The surface this binder covered had a loop at its middle, carrying a proline, an asparagine and a leucine. On one side lay a helix offering an arginine and a histidine, and on the other a helix where a tyrosine and an isoleucine sat among positively charged side chains. It belonged to our target, a JAB domain-containing protein from Bacillales.

The target sequence, possibly a single domain of that protein, was: MTTLYLTETAWSQIRRAVGHYPELETGGILLGYKQDANSWIITFASEPGPNALRMQHSILFDDNYLHRIIKRKTRPNSKIQYIGDWHSHTMPRLTPSRTDKNTFVQKSNQNEYRSNSPIMLIVGYNRQKQLMARGYFLEKGIRSFSKIEVQTSQAAQ

We began with this 66-residue minibinder: SKEELLEIIIKKRAGEEKDFLVIHSLRVEAIEAGSEELLATVKEMGDRLAERMLDLIDLVDEWRNM

Computed backbone of the complex, before any changes:
């Protein structure tokens, strides 16, 4: 069983970003760490950057801005690293498109976005206006997380 | 104080979010018009906003550590 955890801070960042663009795709990068073989923790989620282009069914990120976030918030040997991307869908379906899959793999090979076990988080509203999420990770192909859990505890990390 | 810093952060974030929407709207217009000159102007506006957004990230980190 593989579990993707988000801190309340990271989830709030995603909810706020999606709320500003309900009819367009938005997204950004994820910072955090792989806790063990079966769990990842997201501690920070960015917006896509001021030069991003948001469209109804796609988003182009502002790579220069995102690279600067990574440099600002991480060090080569720190616990917190770039671990992947998130984006929203404007439709209830949270499975990745072919383009999503290709971007996920391509971006994981770039030096500024390199991660040993990168993740992709897809979010979207259901019919009841609840924000839902599906998570994926790259290990010999694209695999789904069994569980996504928002940490509600204020305990120190 | 931490509460005073939070109010500053909230204000700055709100202003940056408004600027985000303006820049995005102008980018869409520039693309639709096929205007390389307007695209370049919008890019400069975005780069300046990026500096403010990165500074705000540092301010939030400071707030969390108080």
């Amino acid at each position: 069983m593989t579990t993707l955890y988000l801190t309340e801070t990271a989830w709030s960042q995603i909810r706020r970003a999606v709320g500003h663009y309900p009819e367009l795709e938005t997204g950004g990068i994820l910072l955090g760490y792989k806790q063990d073989a079966n769990s990842w923790i997201i501690t920070f989620a960015s917006e896509p950057g001021p030069n991003a282009l948001r469209m109804q069914h796609s988003i182009l990120f502002d790579d220069n801005y995102l690279h600067r976030i990574i440099k600002r918030k991480t060090r080569p040997n720190s616990k917190i690293q770039y671990i992947g991307d998130w984006h929203s869908h404007t439709m209830p379906r949270l499975t990745p498109s072919r383009t999503d899959k290709n971007t996920f793999v391509q971006k994981s090979n770039q030096n500024e976005y390199r991660s040993n076990s990168p993740i992709m988080l897809i979010v979207g509203y259901n019919r009841q206006k609840q924000l839902m999420a599906r998570g994926y990770f790259l290990e010999k192909g694209i695999r789904s997380f069994s569980k996504i859990e928002v940490q509600t505890s204020q305990a120190a990390q | 104080s931490k509460e005073e810093l939070l109010e500053i952060i909230i204000k700055k974030r709100a202003g940056e979010e408004k600027d985000f929407l303006v820049i995005h709207s102008l980018r869409v217009e520039a693309i639709e018009a096929g205007s390389e000159e307007l695209l370049a102007t919008v890019k400069e506006m975005g780069d300046r906003l990026a500096e403010r957004m990165l500074d705000l990230i540092d301010l939030v980190d400071e707030w969390r550590n108080m």

Every effect you will hear about rested on how a structure prediction model rated the interface, so structures and outcomes alike were computed rather than measured.

The binder met the target with two helices. On the first, Glu17 paired with target Arg16, while Phe20, His24, Arg27 and Ile31 lay along the central loop. The second ran from target Pro50 to the basic helix, where binder Leu54 and Ile57 made nonpolar contacts and Glu51, Asp55, Asp58 and Asp61 formed salt bridges. A script chose the mutations, applying each round's to the running best.

In round one, binder Ile31 went to Phe, and with that installed the model saw an inferior binder. Isoleucine had rested against target Leu53, whereas the ring found no steady partner. Binder Phe20 also traded target Glu47 and Gly49 for Tyr21. A compact aliphatic side chain probably fitted the leucine better, and we kept the starting design.

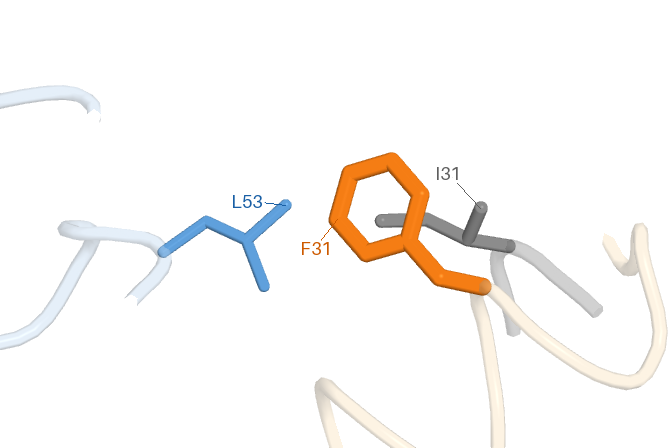
Binder Ile31 to Phe beside target Leu53, with the old side chain gray, the new one orange and target residues blue. Here and below, any dashes link polar atoms that lie close in one sampled model; the text goes by what most predictions agree on, which may be fewer bonds.

Round two changed binder Leu54 to Asp and Asp55 to Tyr, and as a result predicted affinity fell sharply. Leu54 had nestled among target Tyr65, Arg68, Ile69 and Arg72, and Asp55 had paired with Arg72. Now the binder could not be placed with confidence. Putting a charge into that nonpolar contact was a plausible cause, though the two mutations were not separated.

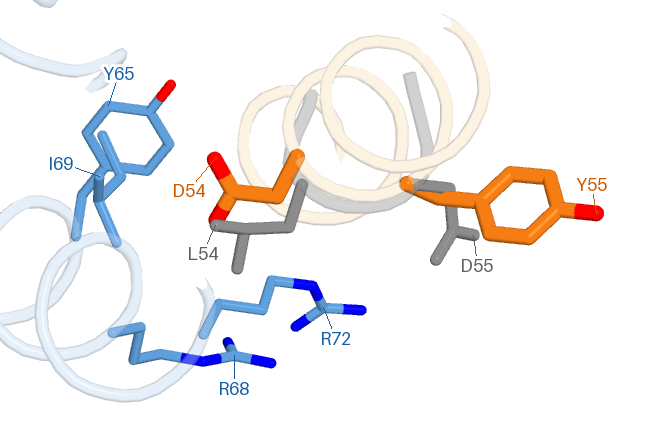
Binder Leu54 to Asp and Asp55 to Tyr, laid onto the earlier pose, with target Tyr65, Arg68, Ile69 and Arg72.

Round three gave us the binder carrying Phe20 to Tyr, which was predicted to outperform the running best. Phenylalanine had lain against target Glu47, Gly49 and Pro50. Tyrosine kept Pro50, reached Tyr21 and Arg54, and hydrogen bonded to that arginine, although binder His24 lost its packing there. The hydroxyl seemed to suit this partly polar site, and Tyr20 was carried forward.

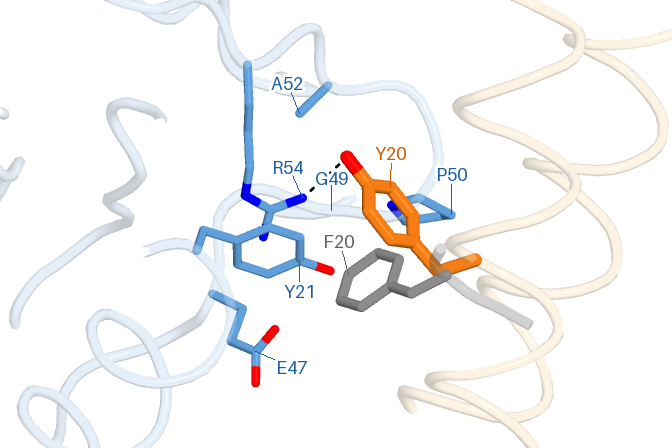
Binder Phe20 to Tyr among target Tyr21, Glu47, Gly49, Pro50 and Arg54.

With binder Gly46 to Ile and Ile57 to Met installed in round four, the modelled binder proved far inferior. Gly46 had only grazed target Pro50 and Asn51, while Ile57 had leaned on Ile69 and Lys73. The variant had no reliable placement. A branched side chain replacing glycine may have crowded the loop, but the methionine could also have been responsible. Neither was kept.

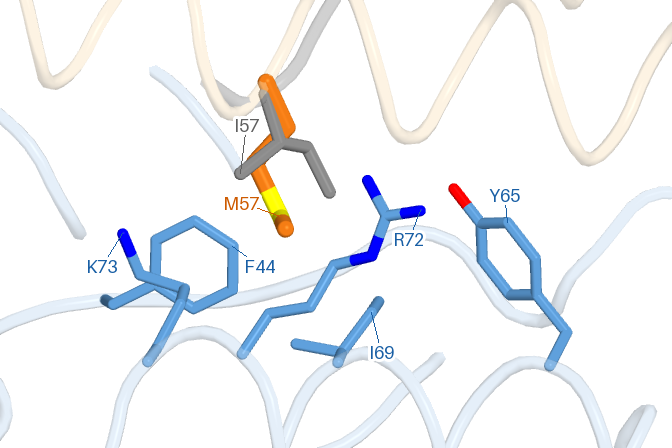
Binder Ile57 to Met near target Tyr65, Ile69, Arg72 and Lys73.

As a result of binder Met53 to Ile and Arg64 to Glu, in round five, computed affinity dropped steeply. Methionine had spanned target Pro50 and Tyr65, and the shorter isoleucine reached only the tyrosine. Arg64 had brushed target Thr9 and Gln13, where glutamate held nothing steadily. These modest contact changes did not fully explain so large a loss, and both mutations were dropped.

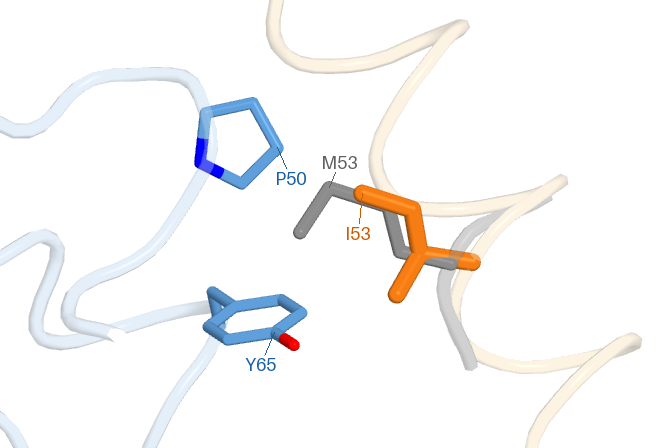
Binder Met53 to Ile with target Pro50 and Tyr65.

In round six the binder carried Tyr20 to Ile and Leu49 to Ala, and it outperformed the running best in predicted binding. Ile20 gave up target Tyr21 and Arg54 but stayed on Pro50, as did Ala49. Nearby, binder His24 gained packing against target Leu24 and Arg54, and binder Arg27 added a hydrogen bond to the backbone of target Ala52. Binder Glu17 no longer sat near the like charge of target Glu47.

There were losses too: binder Met53 left target Pro50, and binder Asp55 lost its salt bridge to Arg72. Perhaps smaller side chains around the proline let the first helix settle better against the loop, though neither mutation could take the credit alone. Both went into the running best.

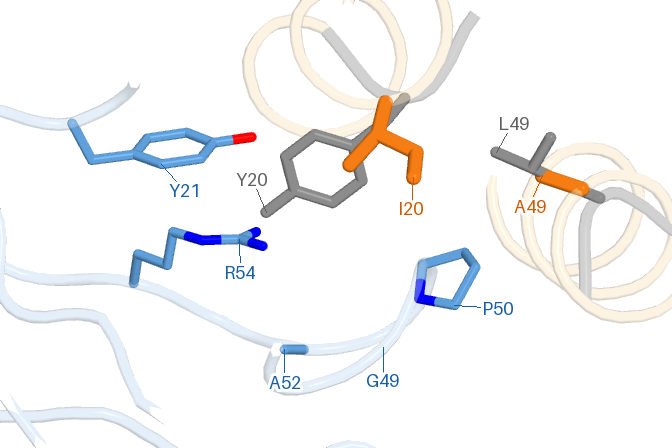
Binder Tyr20 to Ile and Leu49 to Ala near target Tyr21, Pro50, Ala52 and Arg54.

Round seven installed binder Leu54 to Met and Asp55 to Gly, and the prediction was a roughly equivalent binder. Methionine kept target Tyr65, Arg68 and Arg72 but missed Ile69, while binder Ala50 picked up Tyr65. Asp55 by then hardly reached target Arg72, so glycine presumably had little to lose. The running best stood.

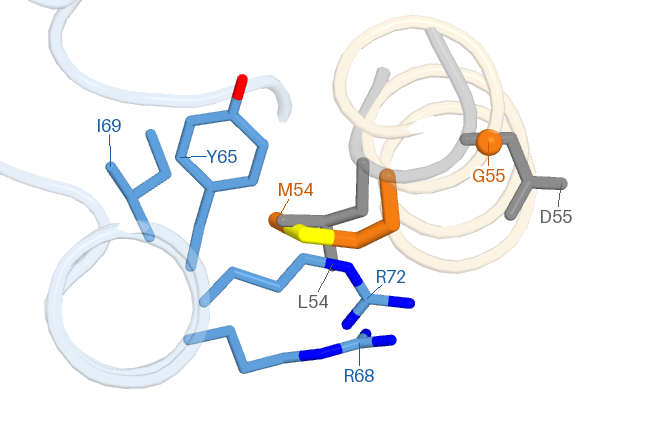
Binder Leu54 to Met and Asp55 to Gly facing target Tyr65, Arg68, Ile69 and Arg72.

Round eight changed binder Leu54 to Met alone, and expected affinity held. Methionine made the same contacts as in the previous round, although binder Ile57 slipped off target Lys73. Together these rounds suggested that a flexible nonpolar chain could stand in for leucine, and that Asp55 added little. We retained Leu54.

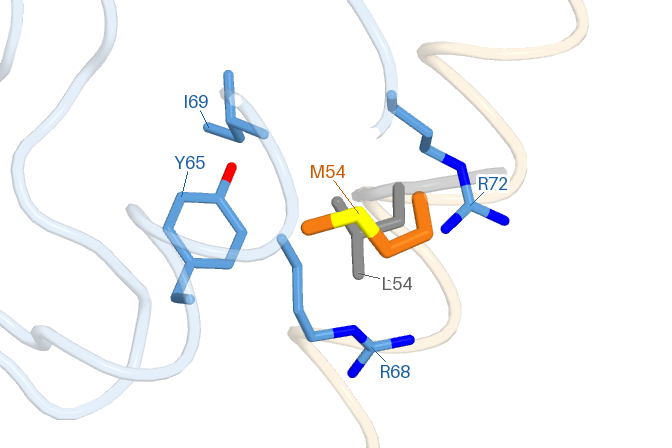
Binder Leu54 to Met against target Tyr65, Arg68, Ile69 and Arg72.

The binder in round nine, carrying Asp58 to Pro, about matched the running best in modelled binding. The salt bridge to target Arg72 disappeared, along with the one between binder Asp61 and target Lys73. Binder Ile57 and Arg13 also lost their packing on target Ile69 and Arg16, respectively. Proline usually strains a helix, and may have been tolerated because it sat toward the end. It was not adopted.

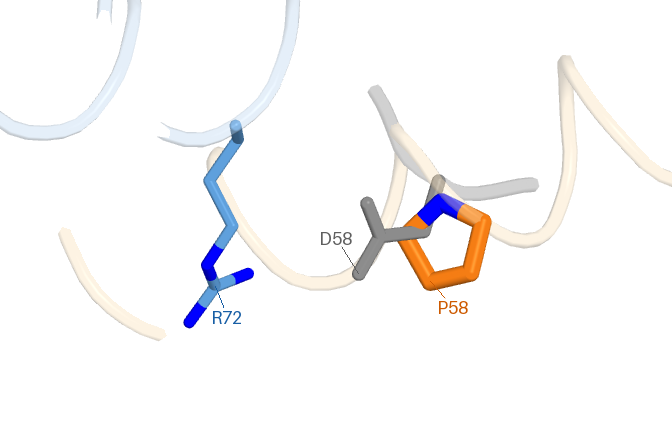
Binder Asp58 to Pro opposite target Arg72.

With binder Arg13 to Glu and Glu51 to Leu in place, round ten produced a binder predicted to be inferior. Arg13 had lain against target Arg16 despite their like charges. You might have expected glutamate to pair with that arginine, but it made no lasting contact. Leu51 only skimmed target Arg68, where Glu51 had formed a salt bridge. Either loss could have mattered, and we kept neither mutation.

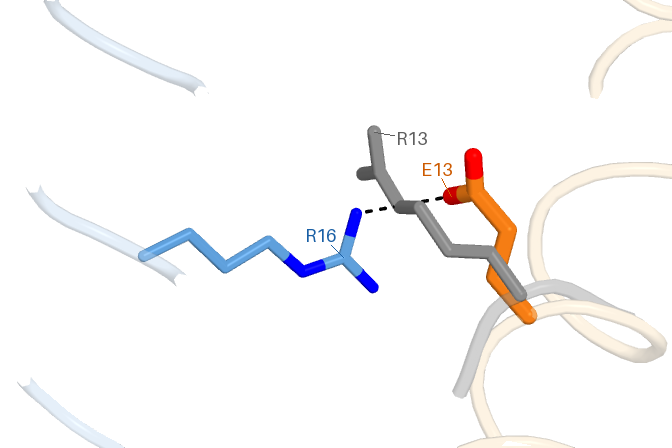
Binder Arg13 to Glu beside target Arg16.

Round eleven took binder Ala50 to Trp, and predicted affinity decreased greatly as a result. Alanine's methyl group had sat directly against target Pro50, and with tryptophan the model found no convincing way to dock the binder. Most likely the helix passed too close to the loop to admit an indole ring. Ala50 stayed.

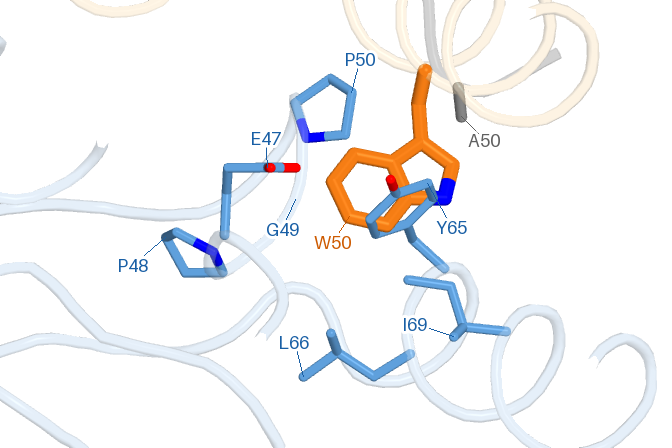
Binder Ala50 to Trp, laid onto the earlier pose, near target Gly49, Pro50, Tyr65 and Ile69.

In round twelve, the binder carrying Ile20 to Phe fell far short of the running best in computed binding. The ring touched target Glu47 as well as Pro50, and binder Leu21 and Ala50 gained contacts. However, binder Glu17 lost its hydrogen bond to target His20, and binder Arg13 its packing on Arg16. Phenylalanine may have disturbed the seating of the first helix. With Ala49 unchanged, this comparison isolated position 20, and isoleucine remained.

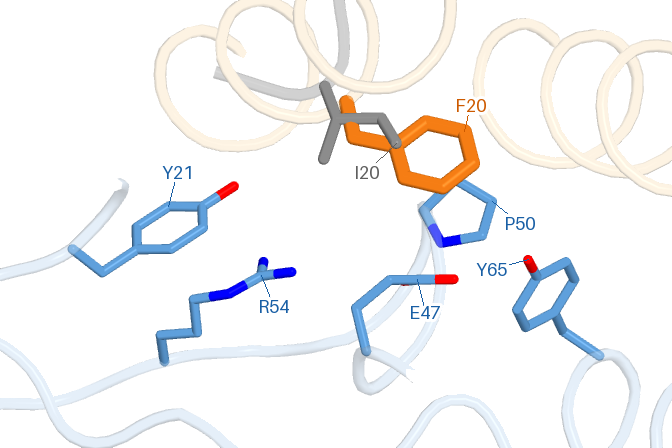
Binder Ile20 to Phe among target Tyr21, Glu47, Pro50, Arg54 and Tyr65.

With binder Asp61 to Met installed in round thirteen, the model returned an essentially equivalent binder. A salt bridge to target Lys73 gave way to glancing contact with Arg72 and Lys73. Ion pairs at an interface's edge compete with water, which may be why this one seemed dispensable. We left the running best as it was.

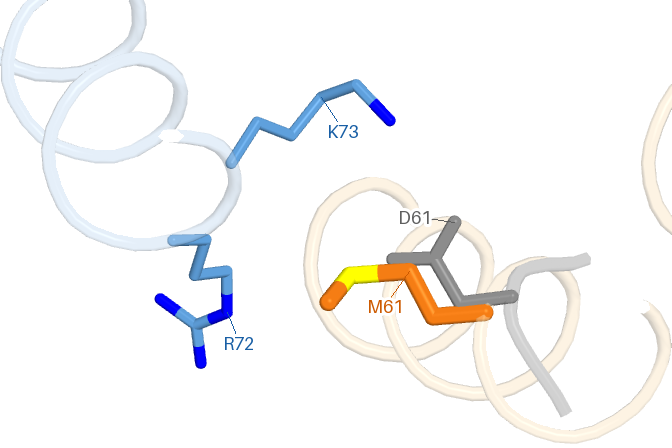
Binder Asp61 to Met near target Arg72 and Lys73.

Round fourteen changed binder Ile20 to Asp, and modelled affinity held steady. Packing against target Pro50 was replaced by hydrogen bonds to Tyr21, including one from the binder backbone, and a salt bridge with Arg54. Those polar bonds apparently compensated, giving this position two workable chemistries of similar size. Ile20 was retained.

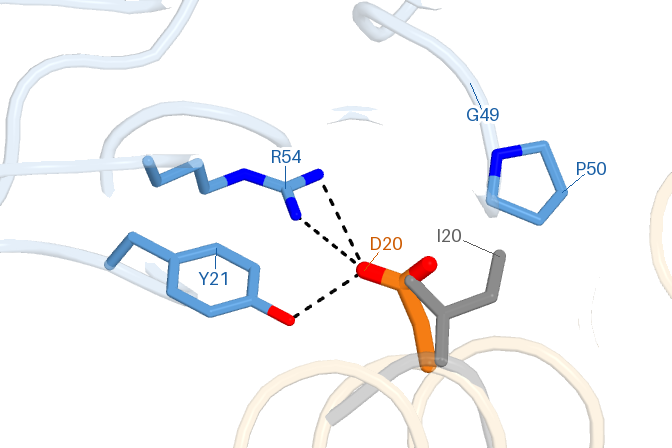
Binder Ile20 to Asp with target Tyr21, Gly49, Pro50 and Arg54.

Round fifteen's binder carried Lys12 to Arg and was predicted to bind about as well as the running best. Neither side chain engaged the target steadily. A few contacts shifted along the first helix, with binder His24 exchanging target Leu24 for a hydrogen bond to the backbone of Arg54. Conserving the charge outside the interface seemed to change little, and Lys12 stayed.

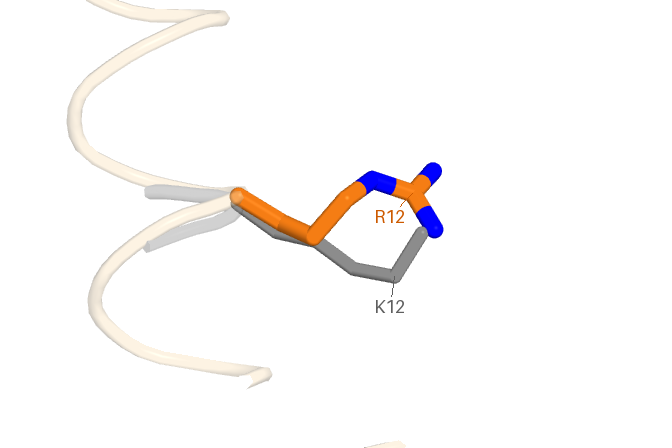
Binder Lys12 to Arg, with no target residue close enough to draw.

Once binder Leu54 to Tyr was installed in round sixteen, the prediction was a much inferior binder. Tyrosine kept target Tyr65 and Arg68, left Ile69 and Arg72, and reached Pro50, Asp62 and Asn64, hydrogen bonding to Asp62. The binder shifted as a whole: its His24 moved onto target Asn51 and Leu53, and its Arg13 and Glu17 lost their packing and salt bridge with target Arg16. The ring seemingly won local contacts at the expense of the overall fit, and it was discarded.

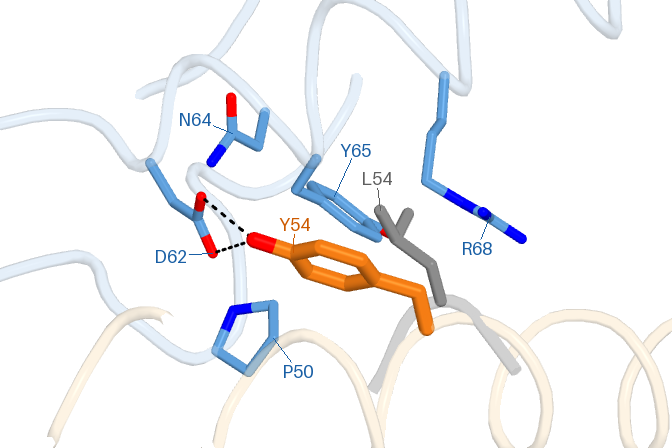
Binder Leu54 to Tyr, with the old binder laid onto the new pose, near target Pro50, Asp62, Asn64, Tyr65 and Arg68.

After binder Asp58 to Leu in round seventeen, computed affinity was about unchanged. Leucine lay against target Arg72 where aspartate had formed a salt bridge. Since proline had been tolerated here with no steady contact, this position probably contributed little either way. The mutation was not carried forward.

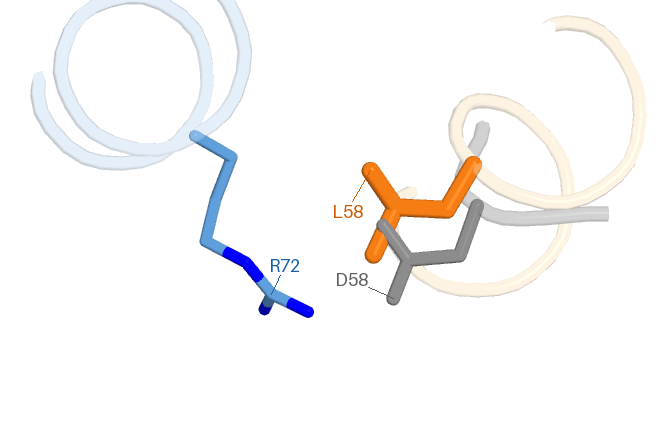
Binder Asp58 to Leu beside target Arg72.

The best design overall was therefore the one from round six, differing from the start by Phe20 to Ile and Leu49 to Ala. It was predicted to bind far better than the starting design, with a confidently modelled interface.

Its sequence was: SKEELLEIIIKKRAGEEKDILVIHSLRVEAIEAGSEELLATVKEMGDRAAERMLDLIDLVDEWRNM

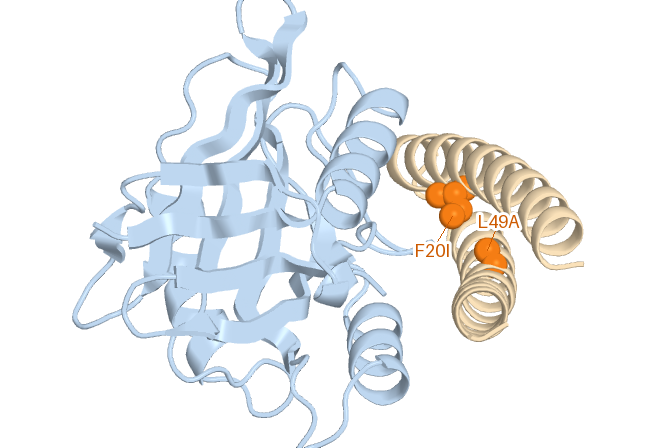
The whole final complex, with the target pale blue, the binder pale orange and the side chains that differ from the start as orange spheres.

So what did this target want? Around its Pro50, the predictions favored compact binder side chains: alanine at 49 and 50, and at 20 either isoleucine against the proline or aspartate bonding to target Tyr21 and Arg54. Size was only part of it, since tyrosine at 20 beat phenylalanine. Further along the loop they preferred Ile31 on target Leu53. Binder Arg27 and Asp47 hydrogen bonded to target Asn51, and binder Glu17 engaged Arg16 and His20, although those binder positions were never varied.

On the basic helix, the predictions favored leucine or methionine at binder position 54, against target Tyr65 and the neighboring arginines. Binder Arg13, Gly46, Glu51, Met53 and Ile57 looked worth preserving, on the evidence of paired mutations only, while the acids at 55, 58 and 61 were each replaceable. What the predictions advised against was phenylalanine at 20 or 31, tryptophan at 50, tyrosine at 54 and, less certainly, a negative charge at 54.